# Editing a nanobody against HypC

Our target is the hydrogenase maturation protein HypC from Clostridia: MCIAVPAQVIKVTENKALVNFGGVNIKVDTSLVDVLNIGDYILLHAGCAIEKLNKKEAQKTLELFEHILKDE

Our starting binder is this nanobody: QVQLQESGGGLVQAGGSLRLSCAASGTISKVGFMGWYRQAPGKERELVAGIVLGVMPLYADSVKGRFTISRDNAKNTVYLQMNSLKPEDTAVYYCAVKRSILNLGPERFDYWGQGTQVTVSS

Predicted structure:
Amino acid sequence: MCIAVPAQVIKVTENKALVNFGGVNIKVDTSLVDVLNIGDYILLHAGCAIEKLNKKEAQKTLELFEHILKDE
Amino acid sequence: QVQLQESGGGLVQAGGSLRLSCAASGTISKVGFMGWYRQAPGKERELVAGIVLGVMPLYADSVKGRFTISRDNAKNTVYLQMNSLKPEDTAVYYCAVKRSILNLGPERFDYWGQGTQVTVSS
Repeated sequence: MCIAVPAQVIKVTENKALVNFGGVNIKVDTSLVDVLNIGDYILLHAGCAIEKLNKKEAQKTLELFEHILKDE
Repeated sequence: QVQLQESGGGLVQAGGSLRLSCAASGTISKVGFMGWYRQAPGKERELVAGIVLGVMPLYADSVKGRFTISRDNAKNTVYLQMNSLKPEDTAVYYCAVKRSILNLGPERFDYWGQGTQVTVSS
């Protein structure tokens, strides 16, 4: 099963970004996405940013995961 | 209730390896995160590695490439293979479980193990 999770960009370098997921800062590869800015959201999979998201889509995706985790 | 039992800690020379295990017992619903935190003397407890949503490994930068997290699906057990150990890896290692993927800081976890000491000598 392939899972990607939203995270927020807090620092950007040439081919990498530091992103926040769940309050934890993680360095990810950004070669698969266009230019990122601080505050942008991305989907994180296998150590890479694979897609950019807006804030609303990131929040909805996290809510979906939380909903699934609470279902019986 | 969930109970976490850690094992595998000990004393090892720099460059050596250890394998930690954490077995979860009791009634476990869906788990958002299961993994390892560590606390060195005088420092705050920090994330080391874990499994997000049962499938996605997550690593702190300081251990990426040296440590490998894995899960035994049948036993509700996670393992931390620690290779190329350094003196700065010396800490008490805590297994932790959270039913959410939000706020993975150590103050917001649902269940903690008692901790296992890892000491890496120079």

Residues are numbered sequentially along each chain, not by an antibody scheme. Every structure and every effect on binding that we discuss is a computed prediction, not a measurement.

Let's look at the site. On one side is a target helix bearing Phe65, Glu66 and Leu69. The binder meets it with Lys30 from CDR1, Leu53 from CDR2, and Ser100, Ile101 and Leu102 from CDR3. On the other side, the target's strands and loops offer a largely hydrophobic surface that includes Ile3, Val5, Phe21, Val24 and Ile26. The binder covers this with CDR2, CDR3 and some framework, and its framework also reaches target Lys27.

At each step we make an edit to the best design so far, which we call the baseline, and compare the two.

## 1. Val55→Ala

We begin in CDR2 with Val55→Ala, which is predicted to bind better than the starting design. Valine rests against target Ile3, and alanine keeps that contact with a smaller side chain. Next door, binder Met56 now reaches Ile3 as well. Removing the branched side chain may let this stretch of the loop settle closer to the target. Ala55 joins the baseline.

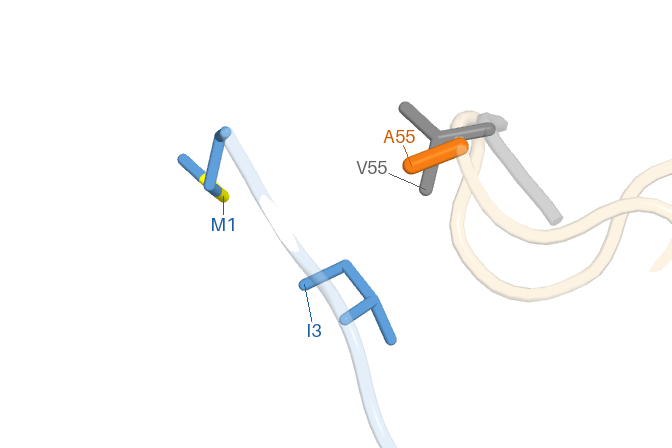
Val55→Ala beside target Met1 and Ile3, with the old side chain in gray, the new one in orange and the target's residues in blue. Here and below, any dashes link polar atoms that lie close in one sampled model; the text counts only contacts that most of the models share.

## 2. Ile101→Trp

With Ile101→Trp, in CDR3, the nanobody is predicted to bind far worse. Isoleucine bridges the two sides of the site, touching target Phe21 and Phe65 while its backbone hydrogen-bonds to target Glu66. The tryptophan variant has no reliable modelled pose, so we have no new contacts to inspect. A reasonable inference is that the indole ring is too large for this space. We keep Ile101.

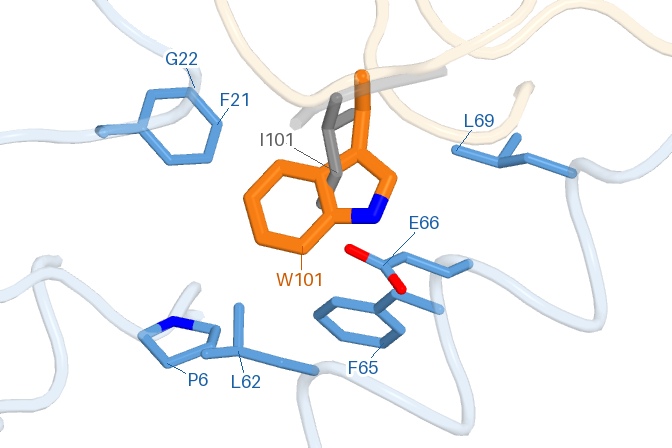
Ile101→Trp among target Pro6, Phe21, Gly22, Leu62, Phe65, Glu66 and Leu69.

## 3. Leu102→Phe

One position along, Leu102→Phe is predicted to bind much more weakly. Leucine lies against Glu66 on the target helix, a reminder that even a charged residue has carbon atoms to pack against. With phenylalanine, the binder cannot be placed with confidence. Perhaps the rigid ring fits this surface less easily than leucine does. The baseline stands.

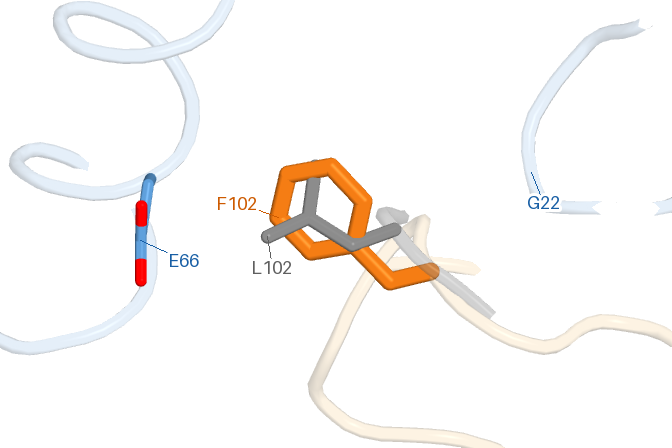
Leu102→Phe with target Gly22 and Glu66.

## 4. Lys30→Gly

In CDR1, Lys30→Gly gives a design that is predicted to bind more tightly. The lysine leans on target Leu69 and hydrogen-bonds to the backbone of target Ile68 and Asp71. Glycine gives all of that up. In exchange, its backbone bonds to target Glu72, and binder Ser29 gains a hydrogen bond to the backbone of that same residue.

Why might the trade pay? Glycine allows backbone angles that other residues resist, which may help the loop meet the target's C-terminus, and there is no longer a long, flexible side chain to immobilize. We carry Gly30 forward with Ala55.

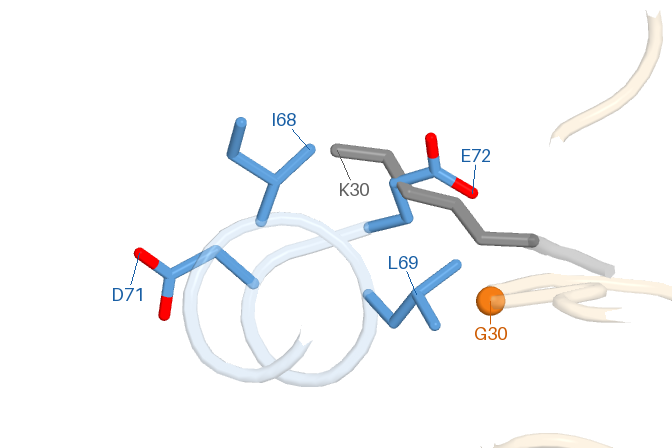
Lys30→Gly near target Ile68, Leu69, Asp71 and Glu72.

## 5. Arg108→Tyr

Back in CDR3, Arg108→Tyr is predicted to bind far worse. The arginine has no lasting contact with the target, yet replacing it leaves no trustworthy pose. The contacts do not explain this result, although the arginine could be supporting the shape of its own loop. Arg108 stays.

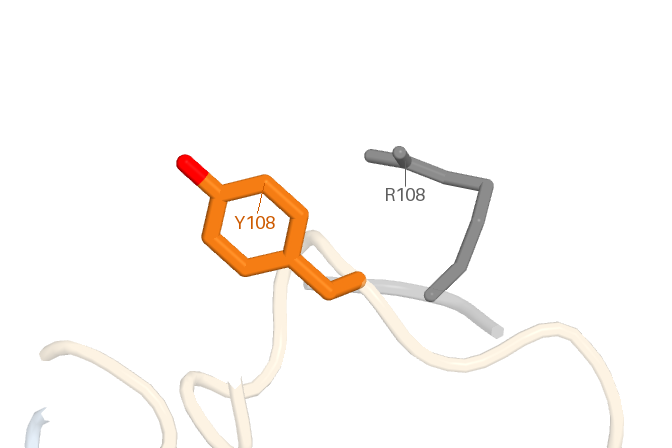
Arg108→Tyr, with the variant laid onto the earlier design's pose and no target residue near enough to draw.

## 6. Phe33→Leu

The CDR1 edit Phe33→Leu is predicted to bind much more weakly than the baseline. Phe33 also makes no persistent contact with the target, and with leucine the binder's placement becomes uncertain. We can only guess at the cause: the aromatic ring may brace neighboring binder residues in a way that leucine cannot. We retain the phenylalanine.

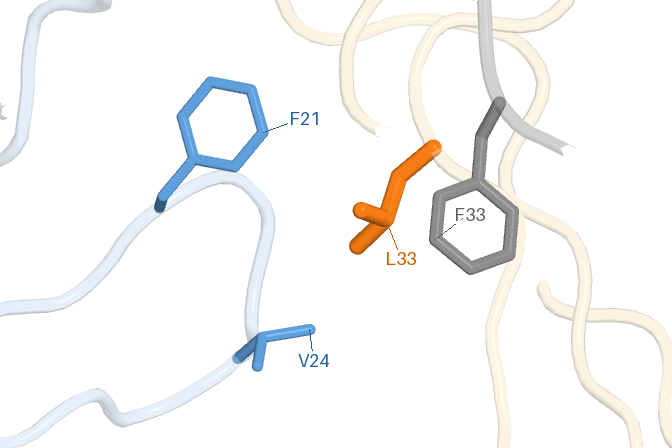
Phe33→Leu alongside target Phe21 and Val24.

## 7. Phe109→Ala

With Phe109→Ala, in CDR3, the design is predicted to bind far better. Neither the old ring nor the new methyl group touches the target consistently, so direct contacts cannot account for the gain. Possibly the loss of bulk lets CDR3 adopt a shape that suits the site. Compare binder Arg108 next door: a lack of contact tells us little about which way an edit will go. The baseline now carries Gly30, Ala55 and Ala109.

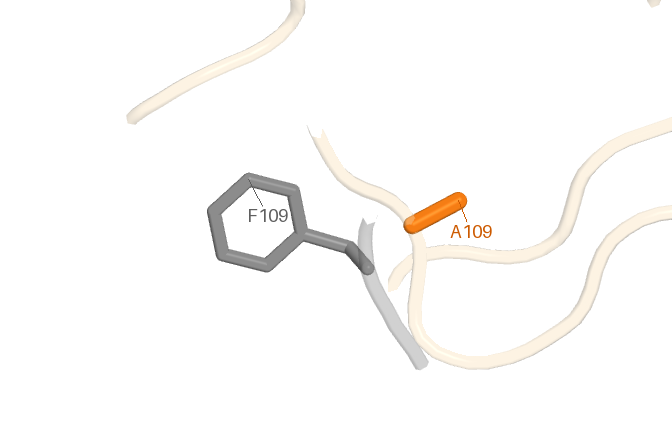
Phe109→Ala, with no target residue close enough to be shown.

## 8. Leu102→Phe

We return to Leu102→Phe on the updated baseline, and again it is predicted to bind far worse. This time we have a pose to read. The ring keeps leucine's contact with target Glu66 and extends to target Leu62, while binder Leu104 gains packing against target Gly22. However, the backbone of binder Ile101 loses its hydrogen bond to Glu66. Making room for the ring seems to disturb the loop more than the added packing repays. Leu102 remains.

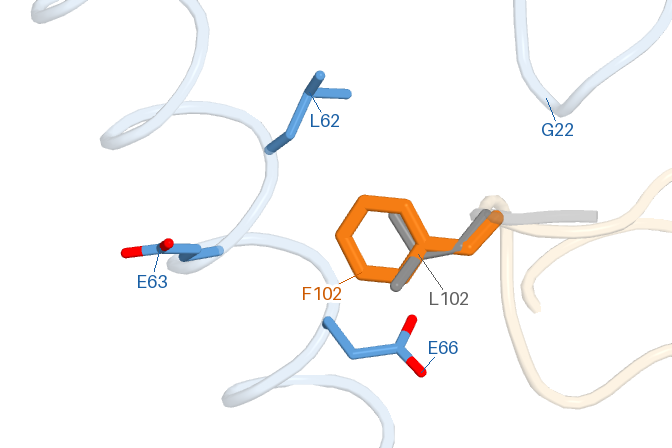
Leu102→Phe with target Gly22, Leu62, Glu63 and Glu66.

## 9. Ala55→Ser

In CDR2, Ala55→Ser is predicted to bind about as well as the baseline. Alanine now sits against target Met1 and Ile3, whereas the more polar serine only grazes Ile3. Together with the valine we started from, this suggests that being small matters more here than being hydrophobic. With nothing gained, we stay with alanine.

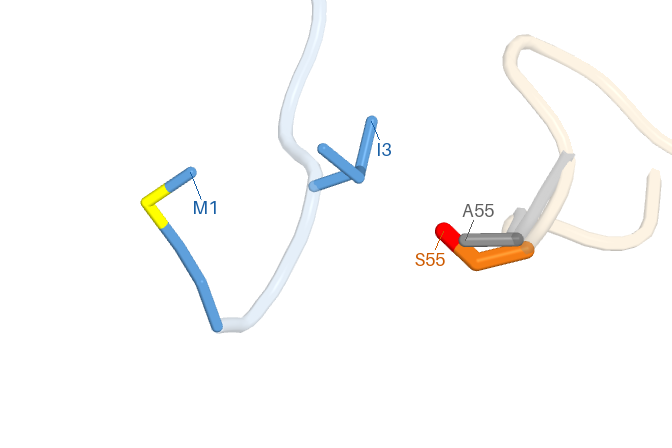
Ala55→Ser next to target Met1 and Ile3.

## 10. Leu102→Gly

Leu102→Gly removes this CDR3 side chain altogether, and the variant is predicted to bind much more weakly. Packing against target Glu66 gives way to a backbone hydrogen bond with it. Farther off, binder Ser29 and Asp61 lose their bonds to the backbone of target Glu72 and Lys27, respectively, and binder Leu58 parts from target Phe21. Since both phenylalanine and glycine fare badly, leucine's intermediate size may be what seats the binder here. We keep it.

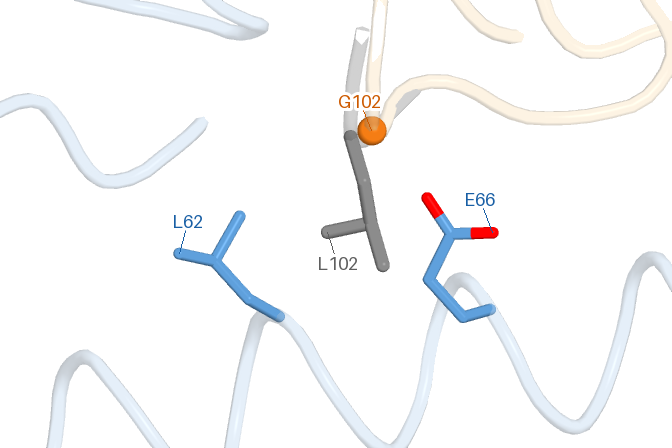
Leu102→Gly beside target Leu62 and Glu66.

## 11. Val52→Glu

After Val52→Glu, in CDR2, the nanobody is predicted to bind far worse. Valine makes a hydrophobic contact with target Phe21, while the glutamate variant yields no dependable complex. Burying a carboxylate without a polar partner costs it its surrounding water, and that is a likely difficulty beside this ring. The edit is dropped.

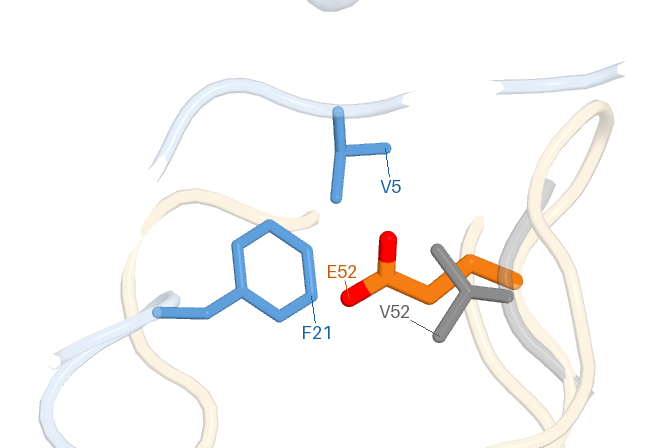
Val52→Glu near target Val5 and Phe21, with the variant laid onto the earlier design's pose.

## 12. Leu104→Pro

The CDR3 edit Leu104→Pro is predicted to bind much more weakly. Leucine's side chain nestles against target Phe21 and Val24, and its backbone hydrogen-bonds to that of target Gly22. With proline the pose shifts, and the residue meets target Gln8 and Asn20 instead.

The effects spread. Binder Phe33 picks up target Val24 as binder Leu47 loses it, and binder Leu102 reaches target Leu62 and Glu63, but binder Ser29 and Asp61 lose their bonds to the target backbone. Proline has no amide hydrogen, restricts the backbone and lacks leucine's reach, and any of these could contribute. Leu104 stays.

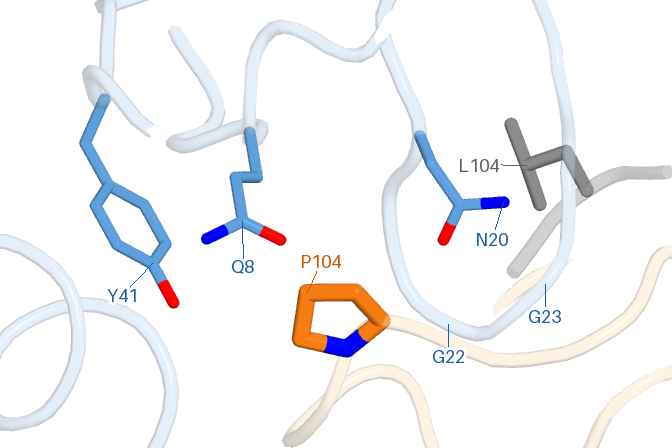
Leu104→Pro with target Gln8, Asn20, Gly22, Gly23 and Tyr41, the old binder laid onto the new pose.

## 13. Leu53→Phe

In CDR2, Leu53→Phe is predicted to bind far worse. Leucine fits against target Ile3, Phe65 and Leu69. Phenylalanine keeps these partners and adds target Ile68, but binder Ser29 loses its hydrogen bond to the backbone of target Glu72. The larger ring may crowd the helix and move the target's tail away from CDR1. Touching more residues need not mean fitting better, and we keep Leu53.

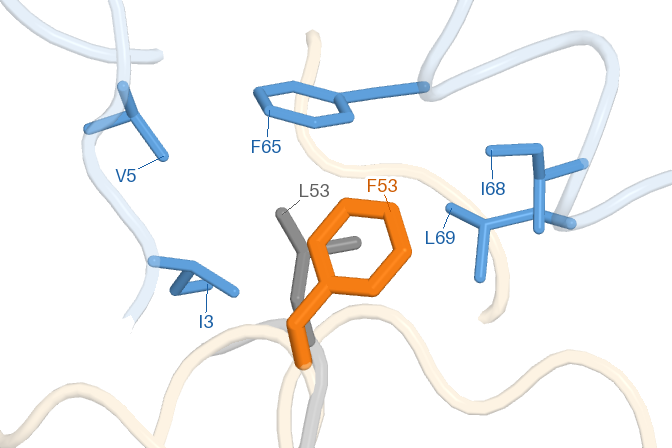
Leu53→Phe among target Ile3, Val5, Phe65, Ile68 and Leu69.

## 14. Ser100→Asn

Ser100→Asn exchanges one polar CDR3 residue for another, and the result is predicted to bind much more weakly. Serine hydrogen-bonds to target Glu66. Asparagine could donate such a bond in principle, but no convincing pose emerges. Hydrogen bonds depend on distance and angle, so the longer amide may not fit where the hydroxyl does. The baseline is unchanged.

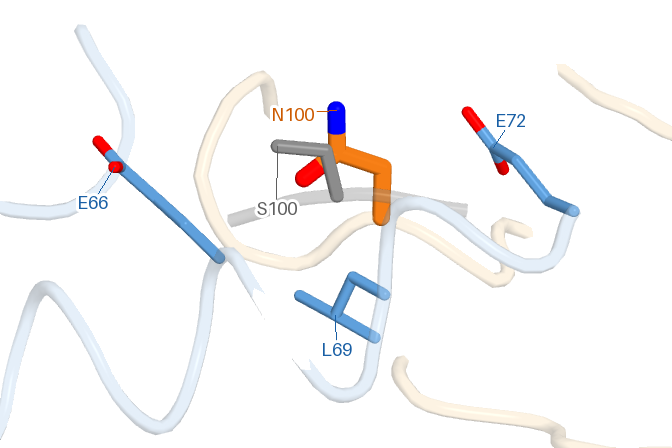
Ser100→Asn near target Glu66, Leu69 and Glu72.

## 15. Leu104→Asn

With Leu104→Asn, the design is predicted to bind far worse, and its position on the target is unresolved. Unlike proline, asparagine has an ordinary backbone that could still pair with target Gly22. What neither replacement offers is leucine's extended hydrophobic surface for target Phe21 and Val24, which suggests that the side chain itself matters. We hold on to leucine.

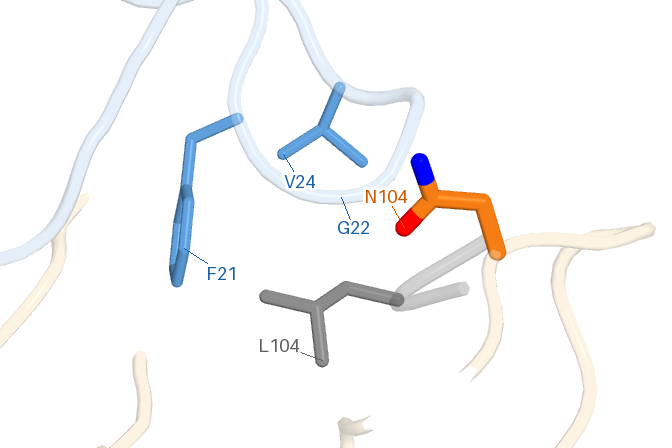
Leu104→Asn with target Phe21, Gly22 and Val24, the variant laid onto the earlier design's pose.

## 16. Asn103→Gln

Asn103→Gln lengthens a CDR3 side chain by a single methylene, and it is predicted to bind much more weakly. Asparagine only brushes target Gly22, yet the glutamine variant has no reliable pose. So faint a contact hardly explains the loss. Asparagine often stabilizes turns, and it may do so here. Asn103 is retained.

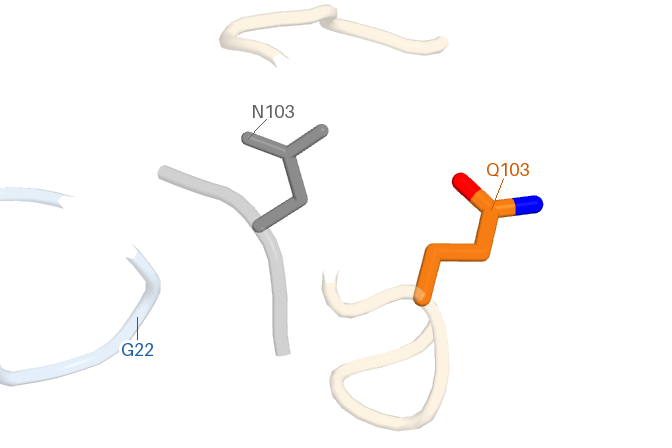
Asn103→Gln beside target Gly22, with the variant laid onto the earlier design's pose.

## What HypC wants from a binder

Our best design is Lys30→Gly + Val55→Ala + Phe109→Ala. It is predicted to bind far better than the starting nanobody, and its interface is modelled with confidence.

Here is its sequence: QVQLQESGGGLVQAGGSLRLSCAASGTISGVGFMGWYRQAPGKERELVAGIVLGAMPLYADSVKGRFTISRDNAKNTVYLQMNSLKPEDTAVYYCAVKRSILNLGPERADYWGQGTQVTVSS

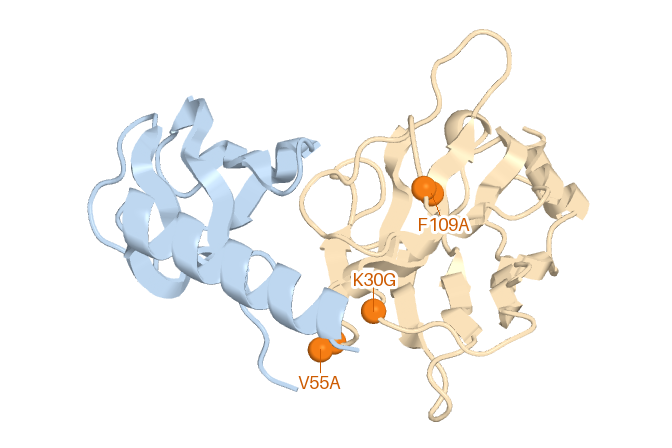
The whole final complex, with the target in pale blue, the binder in pale orange and the side chains that differ from the start as orange spheres.

The predictions favor a core of moderately sized aliphatic side chains. Binder Val52, Ile101 and Leu104 gather around target Phe21, while binder Leu53 covers target Ile3, Phe65 and Leu69. Target Glu66 is met by the binder's short Ser100 hydroxyl, Ile101 backbone and Leu102 side chain, and target Gly22 pairs with the backbone of binder Leu104. Binder Leu47, Met56 and Leu58 extend the hydrophobic surface, and binder Asp61 and Lys64 hold the backbone of target Lys27, though no step tests these positions.

Elsewhere on the binder, the predictions favor small residues at particular places: glycine at 30, where CDR1 meets target Glu72, alanine or serine at 55, beside target Ile3, and alanine at 109, which makes no steady contact.

They disfavor aromatic bulk at binder positions 53, 101 and 102, a negative charge at 52, asparagine at 100, glycine at 102, and proline or asparagine at 104. They also favor keeping binder Phe33, Asn103 and Arg108, which touch the target little if at all but may hold the loops in shape.